# Nanobody Mutations at the Surface of SdhE

The target was the FAD assembly factor SdhE from Sterolibacterium.

Target sequence: MNMNPPVLSPGRLRWHSRRALLELDLVLERFWQRQEQDGKPLDDEQAQILGELLQLEDHDLWDMLCGRQAVADPRWQALVATLAKV

Starting nanobody, numbered sequentially along the chain: QVQLQESGGGLVQAGGSLRLSCAASGRTISGFQMGWFRQAPGKEREFVAAVSSRGGSTYNADSVKGRFTISRDNAKNTVSLQMNSLKPEDTAVYYCAAQEITYRGGPYTEYWGQGTQVTVSS

In silico complex, binder last:
């Protein structure tokens, strides 16, 4: 029953943001550094969506960020756009 | 494989300090992101602090910012958590964690210690 992922805290999301694909790892680290500097926390929807994106394989996520693949879920569009600009 | 063993837990009065240590064996930790998590009775395990393998940067949960400092010593293969200005709500079992990103991509491998109890009395 409790198999849906809970909304993760910012710290836990950042902990899970390390990736083997270097380009992707660097994008995510820049994202978190920017979050830290801005002091503006992710809202619950953004946190949920980031958690979903972090479940993807590296190349699937990277291909969406760089425009080689369409964004698979319309709910992801805004956050993917943000990650692509960092 | 990495084995993690926490130490340094105990009973401390509110306002006090405690330093936790995590000894790693099996492999060096230089390539791992290292962290501390905690779990209070009846609550979910929560993130406390982490130190990255790349660049050595640190980040903390909001609830412990300014009070807790994570550090790593790759030469001793240890990670530490300096806990200052302790409050009763910091009472929990504290777990050391290590995260390795596998070469195959995708989900990473995590290793966990067995935990050390920290109890903060008022």
């Amino acid at each position: 029953m409790n198999m849906n992922p809970p909304v993760l805290s910012p710290g836990r999301l950042r902990w899970h943001s390390r990736r083997a694909l270097l380009e992707l790892d660097l994008v995510l680290e820049r994202f978190w550094q920017r979050q830290e500097q801005d002091g503006k926390p992710l809202d619950d929807e953004q946190a949920q969506i980031l958690g979903e994106l972090l479940q993807l394989e590296d190349h699937d996520l990277w291909d969406m960020l760089c425009g080689r693949q369409a964004v698979a879920d319309p709910r992801w569009q805004a956050l993917v756009a943000t990650l692509a600009k960092v | 494989q990495v084995q993690l063993q926490e130490s340094g837990g105990g009973l401390v009065q509110a306002g006090g300090s405690l330093r936790l240590s995590c000894a790693a064996s099996g492999r060096t930790i230089s390539g791992f992101q290292m962290g501390w998590f905690r779990q209070a009775p009846g609550k979910e395990r929560e993130f406390v602090a982490a130190v990255s393998s790349r660049g050595g940067s640190t980040y903390n949960a909001d609830s412990v910012k300014g009070r807790f400092t994570i550090s790593r010593d790759n030469a001793k293969n240890t990670v530490s958590l300096q806990m200052n200005s302790l409050k009763p709500e910091d009472t929990a079992v504290y777990y050391c964690a290590a995260q390795e990103i596998t070469y195959r991509g995708g989900p990473y491998t995590e290793y966990w210690g067995q935990g050390t109890q920290v109890t903060v009395s008022s």

All structures and mutational effects described here were inferred from computational predictions, not measured.

## p.Gly35Tyr and p.Tyr108Thr

In the starting binder, the first incumbent, Gly35 of CDR1 grazed target Trp15, and Tyr108 of CDR3 rested against target His16. As a result of these mutations, predicted affinity fell sharply.

The mutant could not be placed reliably. A tyrosine may have crowded the space beside Trp15, although the two mutations were not separated.

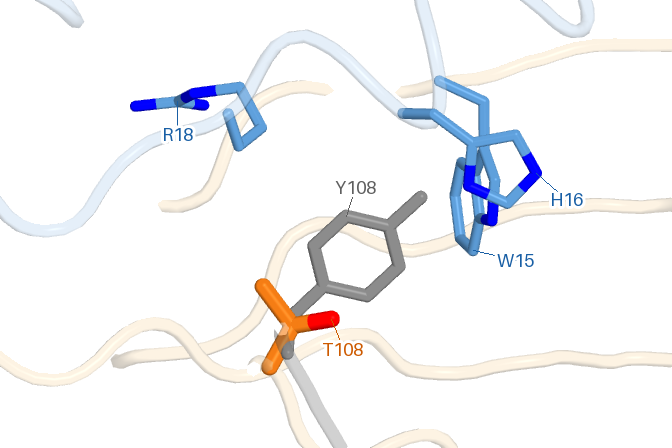
The p.Tyr108Thr site near target Trp15, His16 and Arg18, overlaid on the earlier pose, with the old side chain gray, the new one orange and target residues blue. In every panel, a dashed line is a polar contact in that particular model; some don't hold up in repeat predictions, and the text doesn't count them.

## p.Gln33Ile, p.Thr58Lys and p.Gln99Val

Binder Gln33 (CDR1) and Gln99 (CDR3) both lay against target Trp15 and hydrogen-bonded to its backbone. Gln33 also met target Arg18, while Thr58 (CDR2) had no steady partner. The mutant's predicted affinity trailed the incumbent's by a wide margin.

No dependable pose emerged. Isoleucine and valine cannot form side-chain hydrogen bonds, and their branching near the backbone may have fitted poorly around Trp15.

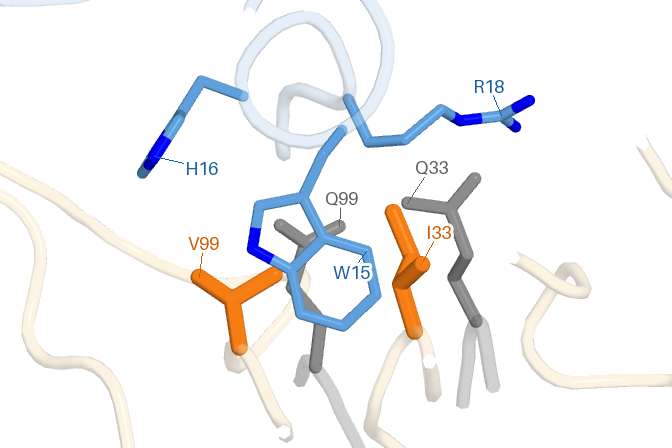
The p.Gln33Ile and p.Gln99Val sites with target Trp15, His16 and Arg18.

## p.Ala98Pro and p.Glu110Asp

In the binder's CDR3, Ala98 brushed target Trp15 and Glu110 hydrogen-bonded to it. Computationally, the mutant bound far less favorably than the incumbent.

Its position was uncertain. Proline may have distorted the base of the loop, or the shorter aspartate may have fallen short of the tryptophan.

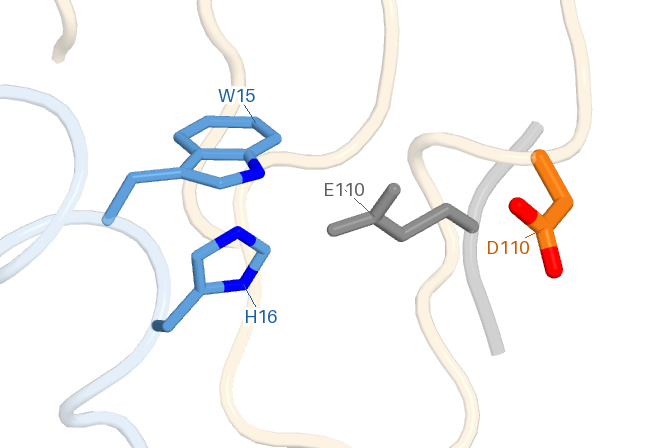
The p.Glu110Asp site near target Trp15 and His16, overlaid on the earlier pose.

## p.Ala50Thr and p.Ser57Gly

In CDR2, binder Ala50 sat against target Trp15, and Ser57 lightly touched target Glu29. Put simply, the mutant was predicted to stick less tightly.

Thr50 still met Trp15, Gly57 had no steady contact, and binder Tyr103 gained one with target Leu21. Binder Tyr59 and Gln99 lost their hydrogen bonds to the Trp15 backbone, suggesting that the bulkier threonine may have disturbed the fit.

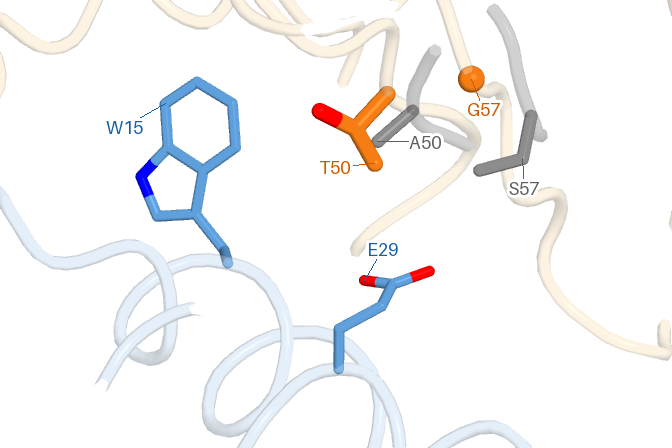
The p.Ala50Thr and p.Ser57Gly sites with target Trp15 and Glu29.

## p.Arg54Gly, p.Tyr59Met and p.Glu110Leu

Binder Arg54 (CDR2) formed a salt bridge with target Asp25 but lay near the like charge of target Arg18. Tyr59 (CDR2) leaned on target Arg14 and, like Glu110, hydrogen-bonded to Trp15. Following these mutations, the binder was expected to hold about as tightly as the incumbent.

Gly54 had no steady partner, while Met59, Leu110 and framework Phe47 lay against Trp15. Nonpolar contact may have offset the lost hydrogen bonds, and removing the arginine gave up a repulsion along with an attraction.

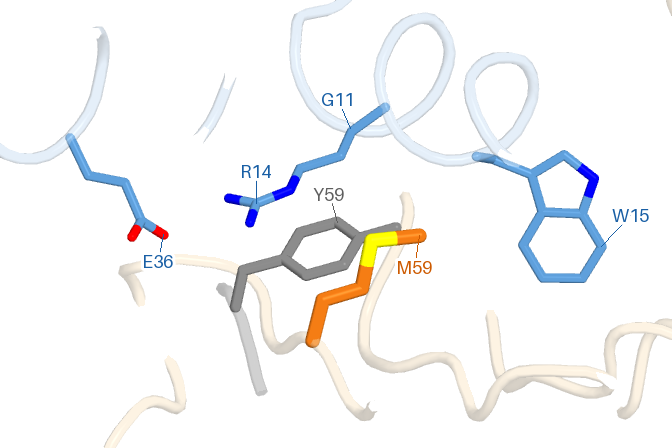
The p.Tyr59Met site with target Gly11, Arg14, Trp15 and Glu36.

## p.Arg54Asp, p.Tyr108Pro and p.Glu110Tyr

Binder Arg54 paired with target Asp25, Tyr108 covered target His16, and Glu110 bonded to target Trp15. Modelling placed the mutant roughly level with the incumbent.

Asp54 found no lasting partner, and Pro108 only skimmed target Arg18. Tyr110 lay against Trp15 and His16 and hydrogen-bonded to the latter, perhaps standing in for the ring removed from position 108.

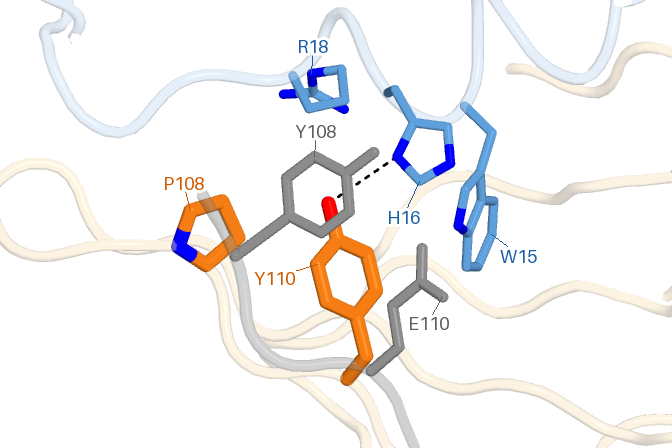
The p.Tyr108Pro and p.Glu110Tyr sites with target Trp15, His16 and Arg18.

## p.Gly35His, p.Ser52Leu and p.Tyr59Asp

Binder Gly35 and Ser52 (CDR2) lightly touched target Trp15 and Arg18, respectively, while Tyr59 engaged target Arg14 and the Trp15 backbone. With these mutations, predicted affinity decreased steeply.

No trustworthy arrangement was found. Enlarging two small residues could have caused crowding, and aspartate offered little of tyrosine's broad surface.

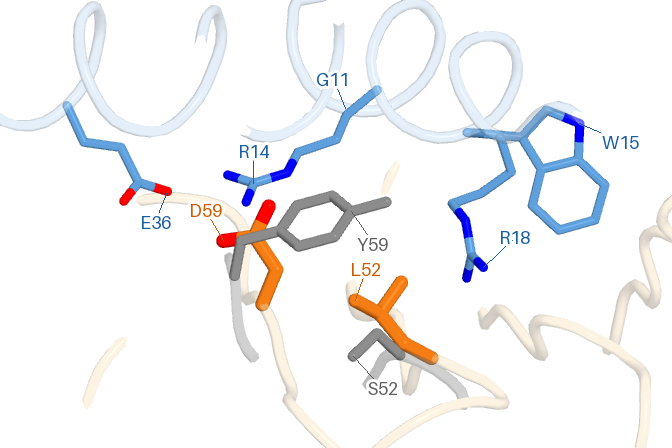
The p.Tyr59Asp and p.Ser52Leu sites with target Gly11, Arg14, Trp15, Arg18 and Glu36.

## p.Thr58Asp and p.Gly105Ala

Binder Thr58 had no steady contact, and Gly105 (CDR3) skirted target Glu57 and Asp58. The predicted affinity conferred by the pair about equalled the incumbent's.

The binder's new Asp58 remained unengaged, Ala105 brushed Glu57, and binder Ile101 lost contact with target Arg19. Both sites seemed peripheral enough to tolerate these substitutions.

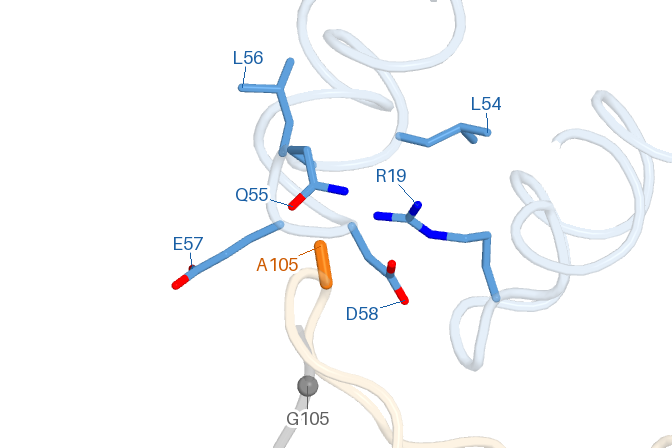
The p.Gly105Ala site with target Arg19 and Leu54 through Asp58, the old binder overlaid on the new pose.

## p.Gln33Arg, p.Arg54Tyr and p.Gly105Ile

Binder Gln33 engaged target Trp15 and Arg18, Arg54 bridged to target Asp25, and Gly105 bordered target Glu57 and Asp58. In the calculation, the mutant bound much less favorably than the incumbent.

It had no reliable pose. An arginine at 33 could have repelled Arg18, though the tyrosine or the bulky isoleucine might also have interfered.

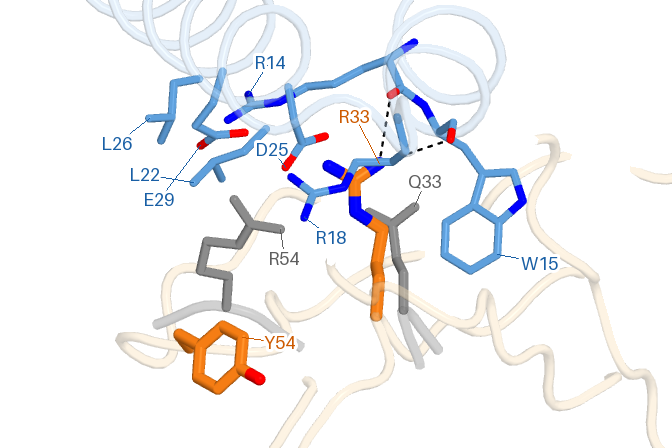
The p.Gln33Arg and p.Arg54Tyr sites with target residues including Trp15, Arg18 and Asp25.

## p.Thr58Ala, p.Gly106Ser and p.Tyr108Phe

Binder Thr58 and Gly106 (CDR3) lacked steady partners, whereas Tyr108 rested on target His16. In short, the mutant was predicted to stick much as before.

Ala58 grazed target Glu36, Ser106 grazed target Ala20, and Phe108 lightly touched His16 and Arg18. The tyrosine hydroxyl appeared dispensable.

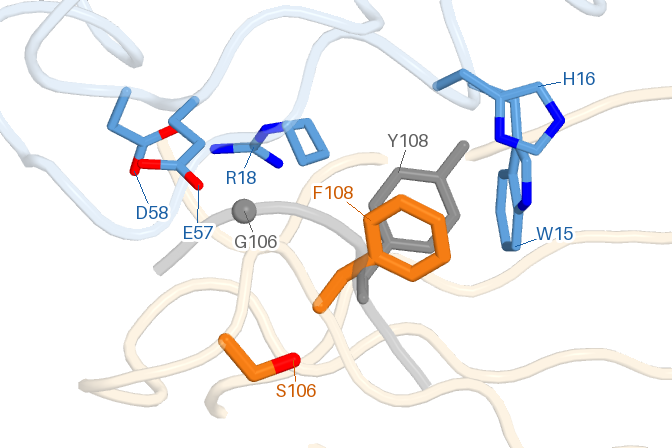
The p.Tyr108Phe and p.Gly106Ser sites with target Trp15, His16, Arg18, Glu57 and Asp58.

## p.Tyr59Phe, p.Gln99Leu and p.Ile101Val

Binder Tyr59 and Gln99 hydrogen-bonded to the backbone of target Trp15, and Ile101 (CDR3) lay along target Arg18, Arg19 and Ala20. Following these mutations, the binder was expected to hold more tightly, and it became the incumbent.

Phe59 met target Arg14 and Trp15, Leu99 met Trp15 and Arg18, and Val101 kept the isoleucine's partners. Binder Phe47 also reached Trp15. A nonpolar enclosure probably suited the large indole ring better than the earlier polar groups had, though no single mutation could be credited.

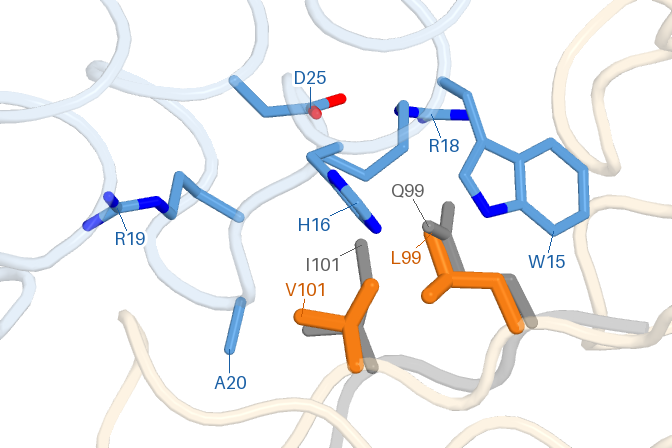
The p.Ile101Val and p.Gln99Leu sites with target Trp15, His16, Arg18, Arg19, Ala20 and Asp25.

## p.Gly35Asp, p.Ser53Gly and p.Tyr108Ala

Binder Gly35 bordered target Trp15, Ser53 (CDR2) had no steady contact, and Tyr108 lay against target His16. Prediction placed the mutant far below the new incumbent.

Its pose was unresolved. Tyrosine, histidine and now aspartate at position 35 had each accompanied this result, suggesting little room beside Trp15, although none was tested alone.

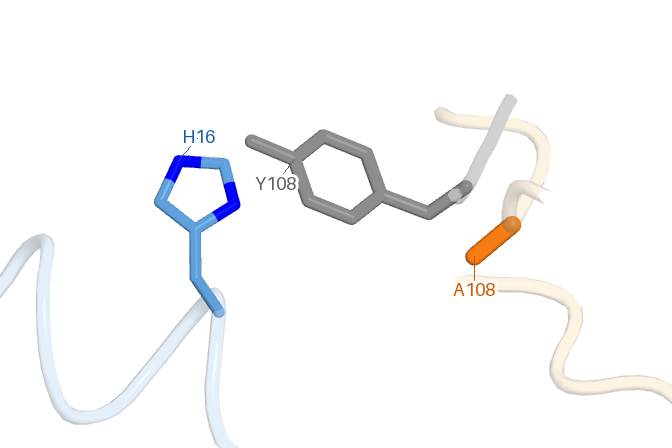
The p.Tyr108Ala site with target His16.

## p.Ser52Gly, p.Ser57Thr and p.Pro107Tyr

Binder Ser52 and Ser57 lightly touched target Arg18 and Glu29, respectively, and Pro107 (CDR3) had no steady partner. As a result of the mutations, predicted affinity increased, and all three were carried forward.

Thr57 hydrogen-bonded to Glu29, Gly52 still skimmed Arg18, and Tyr107 remained unengaged. The new bond may have helped, as might releasing CDR3 from proline's constraint.

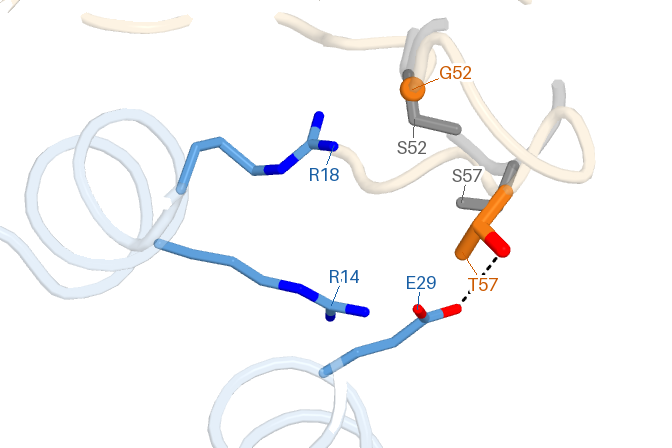
The p.Ser57Thr and p.Ser52Gly sites with target Arg14, Arg18 and Glu29.

## p.Thr57Val, p.Phe59Met and p.Gly105Arg

Binder Thr57 bonded to target Glu29, Phe59 covered target Arg14 and Trp15, and Gly105 skirted target Arg19 and Leu56 through Asp58. The mutant's computed affinity lagged far behind the incumbent's.

Arg105 gained a salt bridge with target Glu57. However, Val57 could not keep the hydrogen bond, Met59 retained only Arg14, and framework Arg45 lost its backbone bond to target Arg12. These losses apparently outweighed the charge pair. Methionine had reached Trp15 in an earlier mutant, so its fit seemed to depend on context.

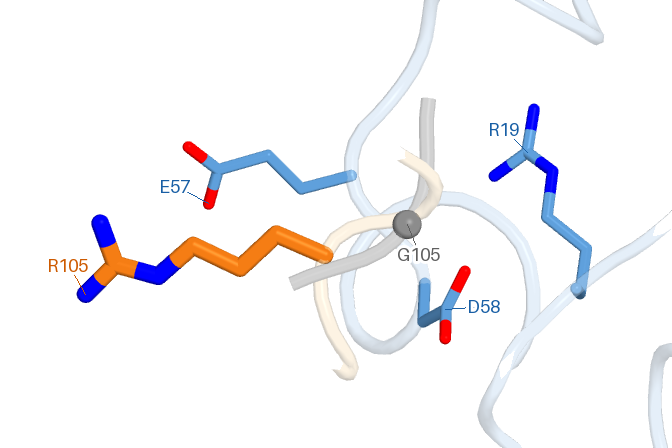
The p.Gly105Arg site with target Arg19, Glu57 and Asp58.

## p.Tyr103Ser and p.Tyr108Gly

In CDR3, binder Tyr103 brushed target Ala20 and Asp58, while Tyr108 lay against target His16 and hydrogen-bonded to it. Computationally, the mutant bound more favorably than the incumbent, which it replaced.

Ser103 and Gly108 only grazed Ala20 and His16, respectively, and binder Gln33 and Glu110 lost hydrogen bonds to target Arg18 and His16. Yet the backbone of binder Gly106 now bonded to target Arg19 and Leu56, and Tyr107 reached target Leu8. Shedding two bulky rings may have let the loop settle against the target.

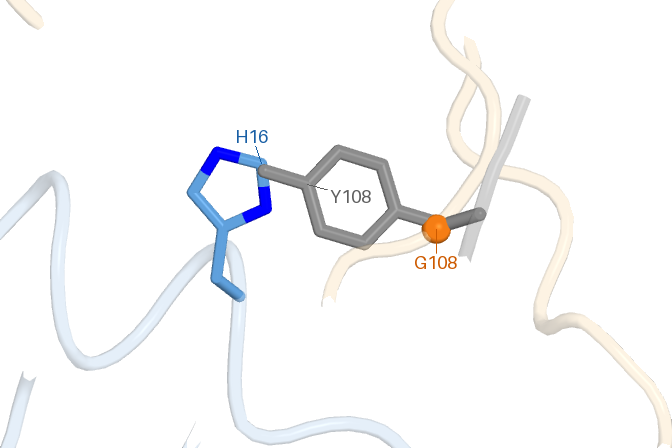
The p.Tyr108Gly site with target His16.

## p.Phe59Tyr, p.Leu99Gln and p.Val101Ile

These mutations restored three starting residues. Binder Phe59 and Leu99 had flanked target Trp15, and Val101 had lain along target Arg18 through Ala20. Put plainly, the mutant was predicted to stick less tightly.

Tyr59 and Gln99 regained their bonds to the Trp15 backbone, and Ile101 kept the same partners. Binder Phe47 lost Trp15, and the backbone bonds of CDR3 rearranged. The reversal supported the inference that nonpolar enclosure was worth more here than the restored hydrogen bonds.

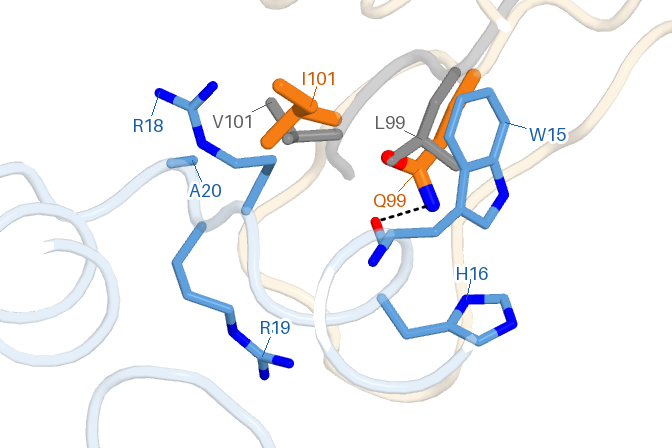
The p.Val101Ile and p.Leu99Gln sites with target Trp15, His16, Arg18, Arg19 and Ala20.

## p.Thr57Phe, p.Leu99Val and p.Glu110Leu

Binder Thr57 now only grazed target Arg14 and Glu29. Leu99 met target Trp15 and Arg18, while Glu110 bonded to Trp15 and rested on target His16. After these mutations, the binder was expected to hold far less tightly.

Phe57 and Leu110 made only glancing contacts, and Val99 kept Trp15 but lost Arg18. Binder Arg104 and Gly106 lost their backbone bonds to the target. Valine may have been too short, and CDR3 seemed to have shifted. Leucine at 110 had been tolerated earlier, so it could not simply be blamed.

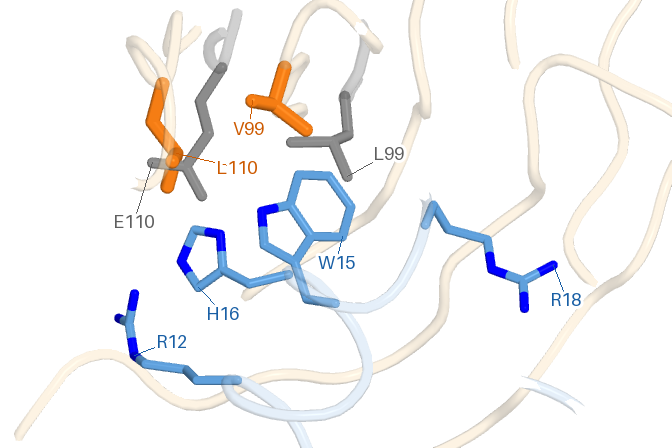
The p.Glu110Leu and p.Leu99Val sites with target Arg12, Trp15, His16 and Arg18.

## p.Phe59Val, p.Leu99Asp and p.Ser103Arg

Binder Phe59 and Leu99 enclosed target Trp15, also touching target Arg14 and Arg18, respectively, and Ser103 skimmed target Ala20. Modelling placed the mutant far below the incumbent.

Arg103 hydrogen-bonded to target Asp58 and His59, but binder Arg104 and Gly106 lost bonds to target Asp58 and Arg19. Val59 and Phe47 no longer reached Trp15, and Asp99 set a charge against it. Opening the nonpolar enclosure probably cost more than the peripheral contacts returned.

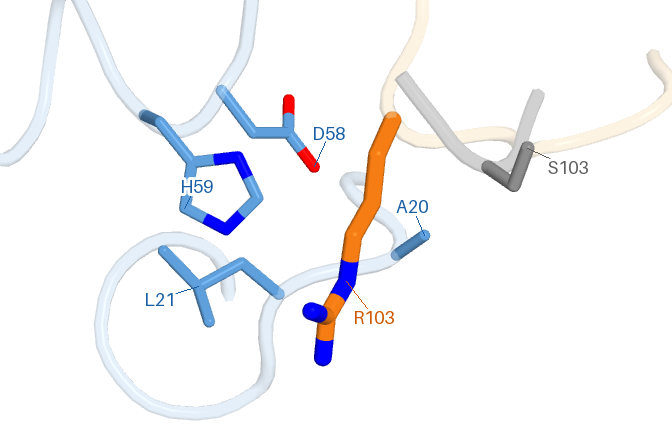
The p.Ser103Arg site with target Ala20, Leu21, Asp58 and His59.

## The resulting nanobody

The best design carried p.Ser52Gly, p.Ser57Thr, p.Tyr59Phe, p.Gln99Leu, p.Ile101Val, p.Tyr103Ser, p.Pro107Tyr and p.Tyr108Gly. It was predicted to bind far better than the starting nanobody, with a confidently modelled interface.

Final sequence: QVQLQESGGGLVQAGGSLRLSCAASGRTISGFQMGWFRQAPGKEREFVAAVGSRGGTTFNADSVKGRFTISRDNAKNTVSLQMNSLKPEDTAVYYCAALEVTSRGGYGTEYWGQGTQVTVSS

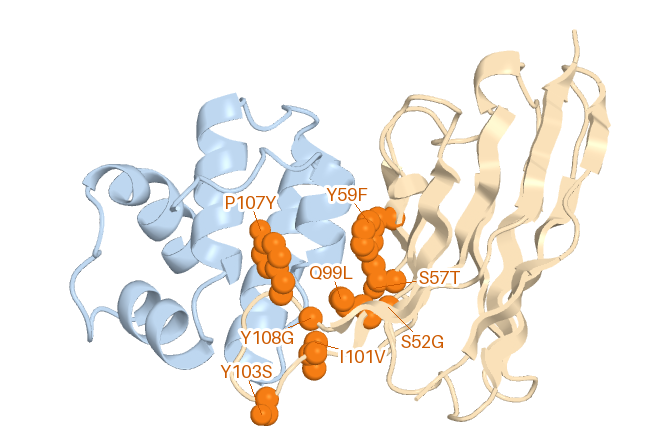
The final complex, with the target pale blue, the binder pale orange and the mutated side chains as orange spheres.

## What the predictions favored

Above all, the predictions favored enclosing target Trp15, which projected from a helix. Binder Phe37, Phe47, Ala50, Phe59, Ala97 and Leu99 supplied nonpolar surface, while Gln33 and Glu110 supplied hydrogen bonds. An aromatic ring at 59 and leucine at 99 did best, together with valine at 101 along target Arg18 through Ala20.

They also favored small residues at binder positions 103, 105, 106 and 108. In that setting, the Gly106 backbone bonded to target Arg19 and Leu56, Arg104 formed a salt bridge with target Glu57, and Tyr107 lay among target Leu8, His16, Leu54 and Gln55. In CDR2, glycine at 52 and threonine at 57 accompanied a gain, whereas the Arg54 salt bridge appeared dispensable.

The predictions disfavored mutants that added a side chain at binder position 35, replaced Gln33, put valine or aspartate at 59 or 99, or placed bulk at 105, although each change came with others. New peripheral charge contacts did not rescue mutants that had loosened their modelled hold on target Trp15.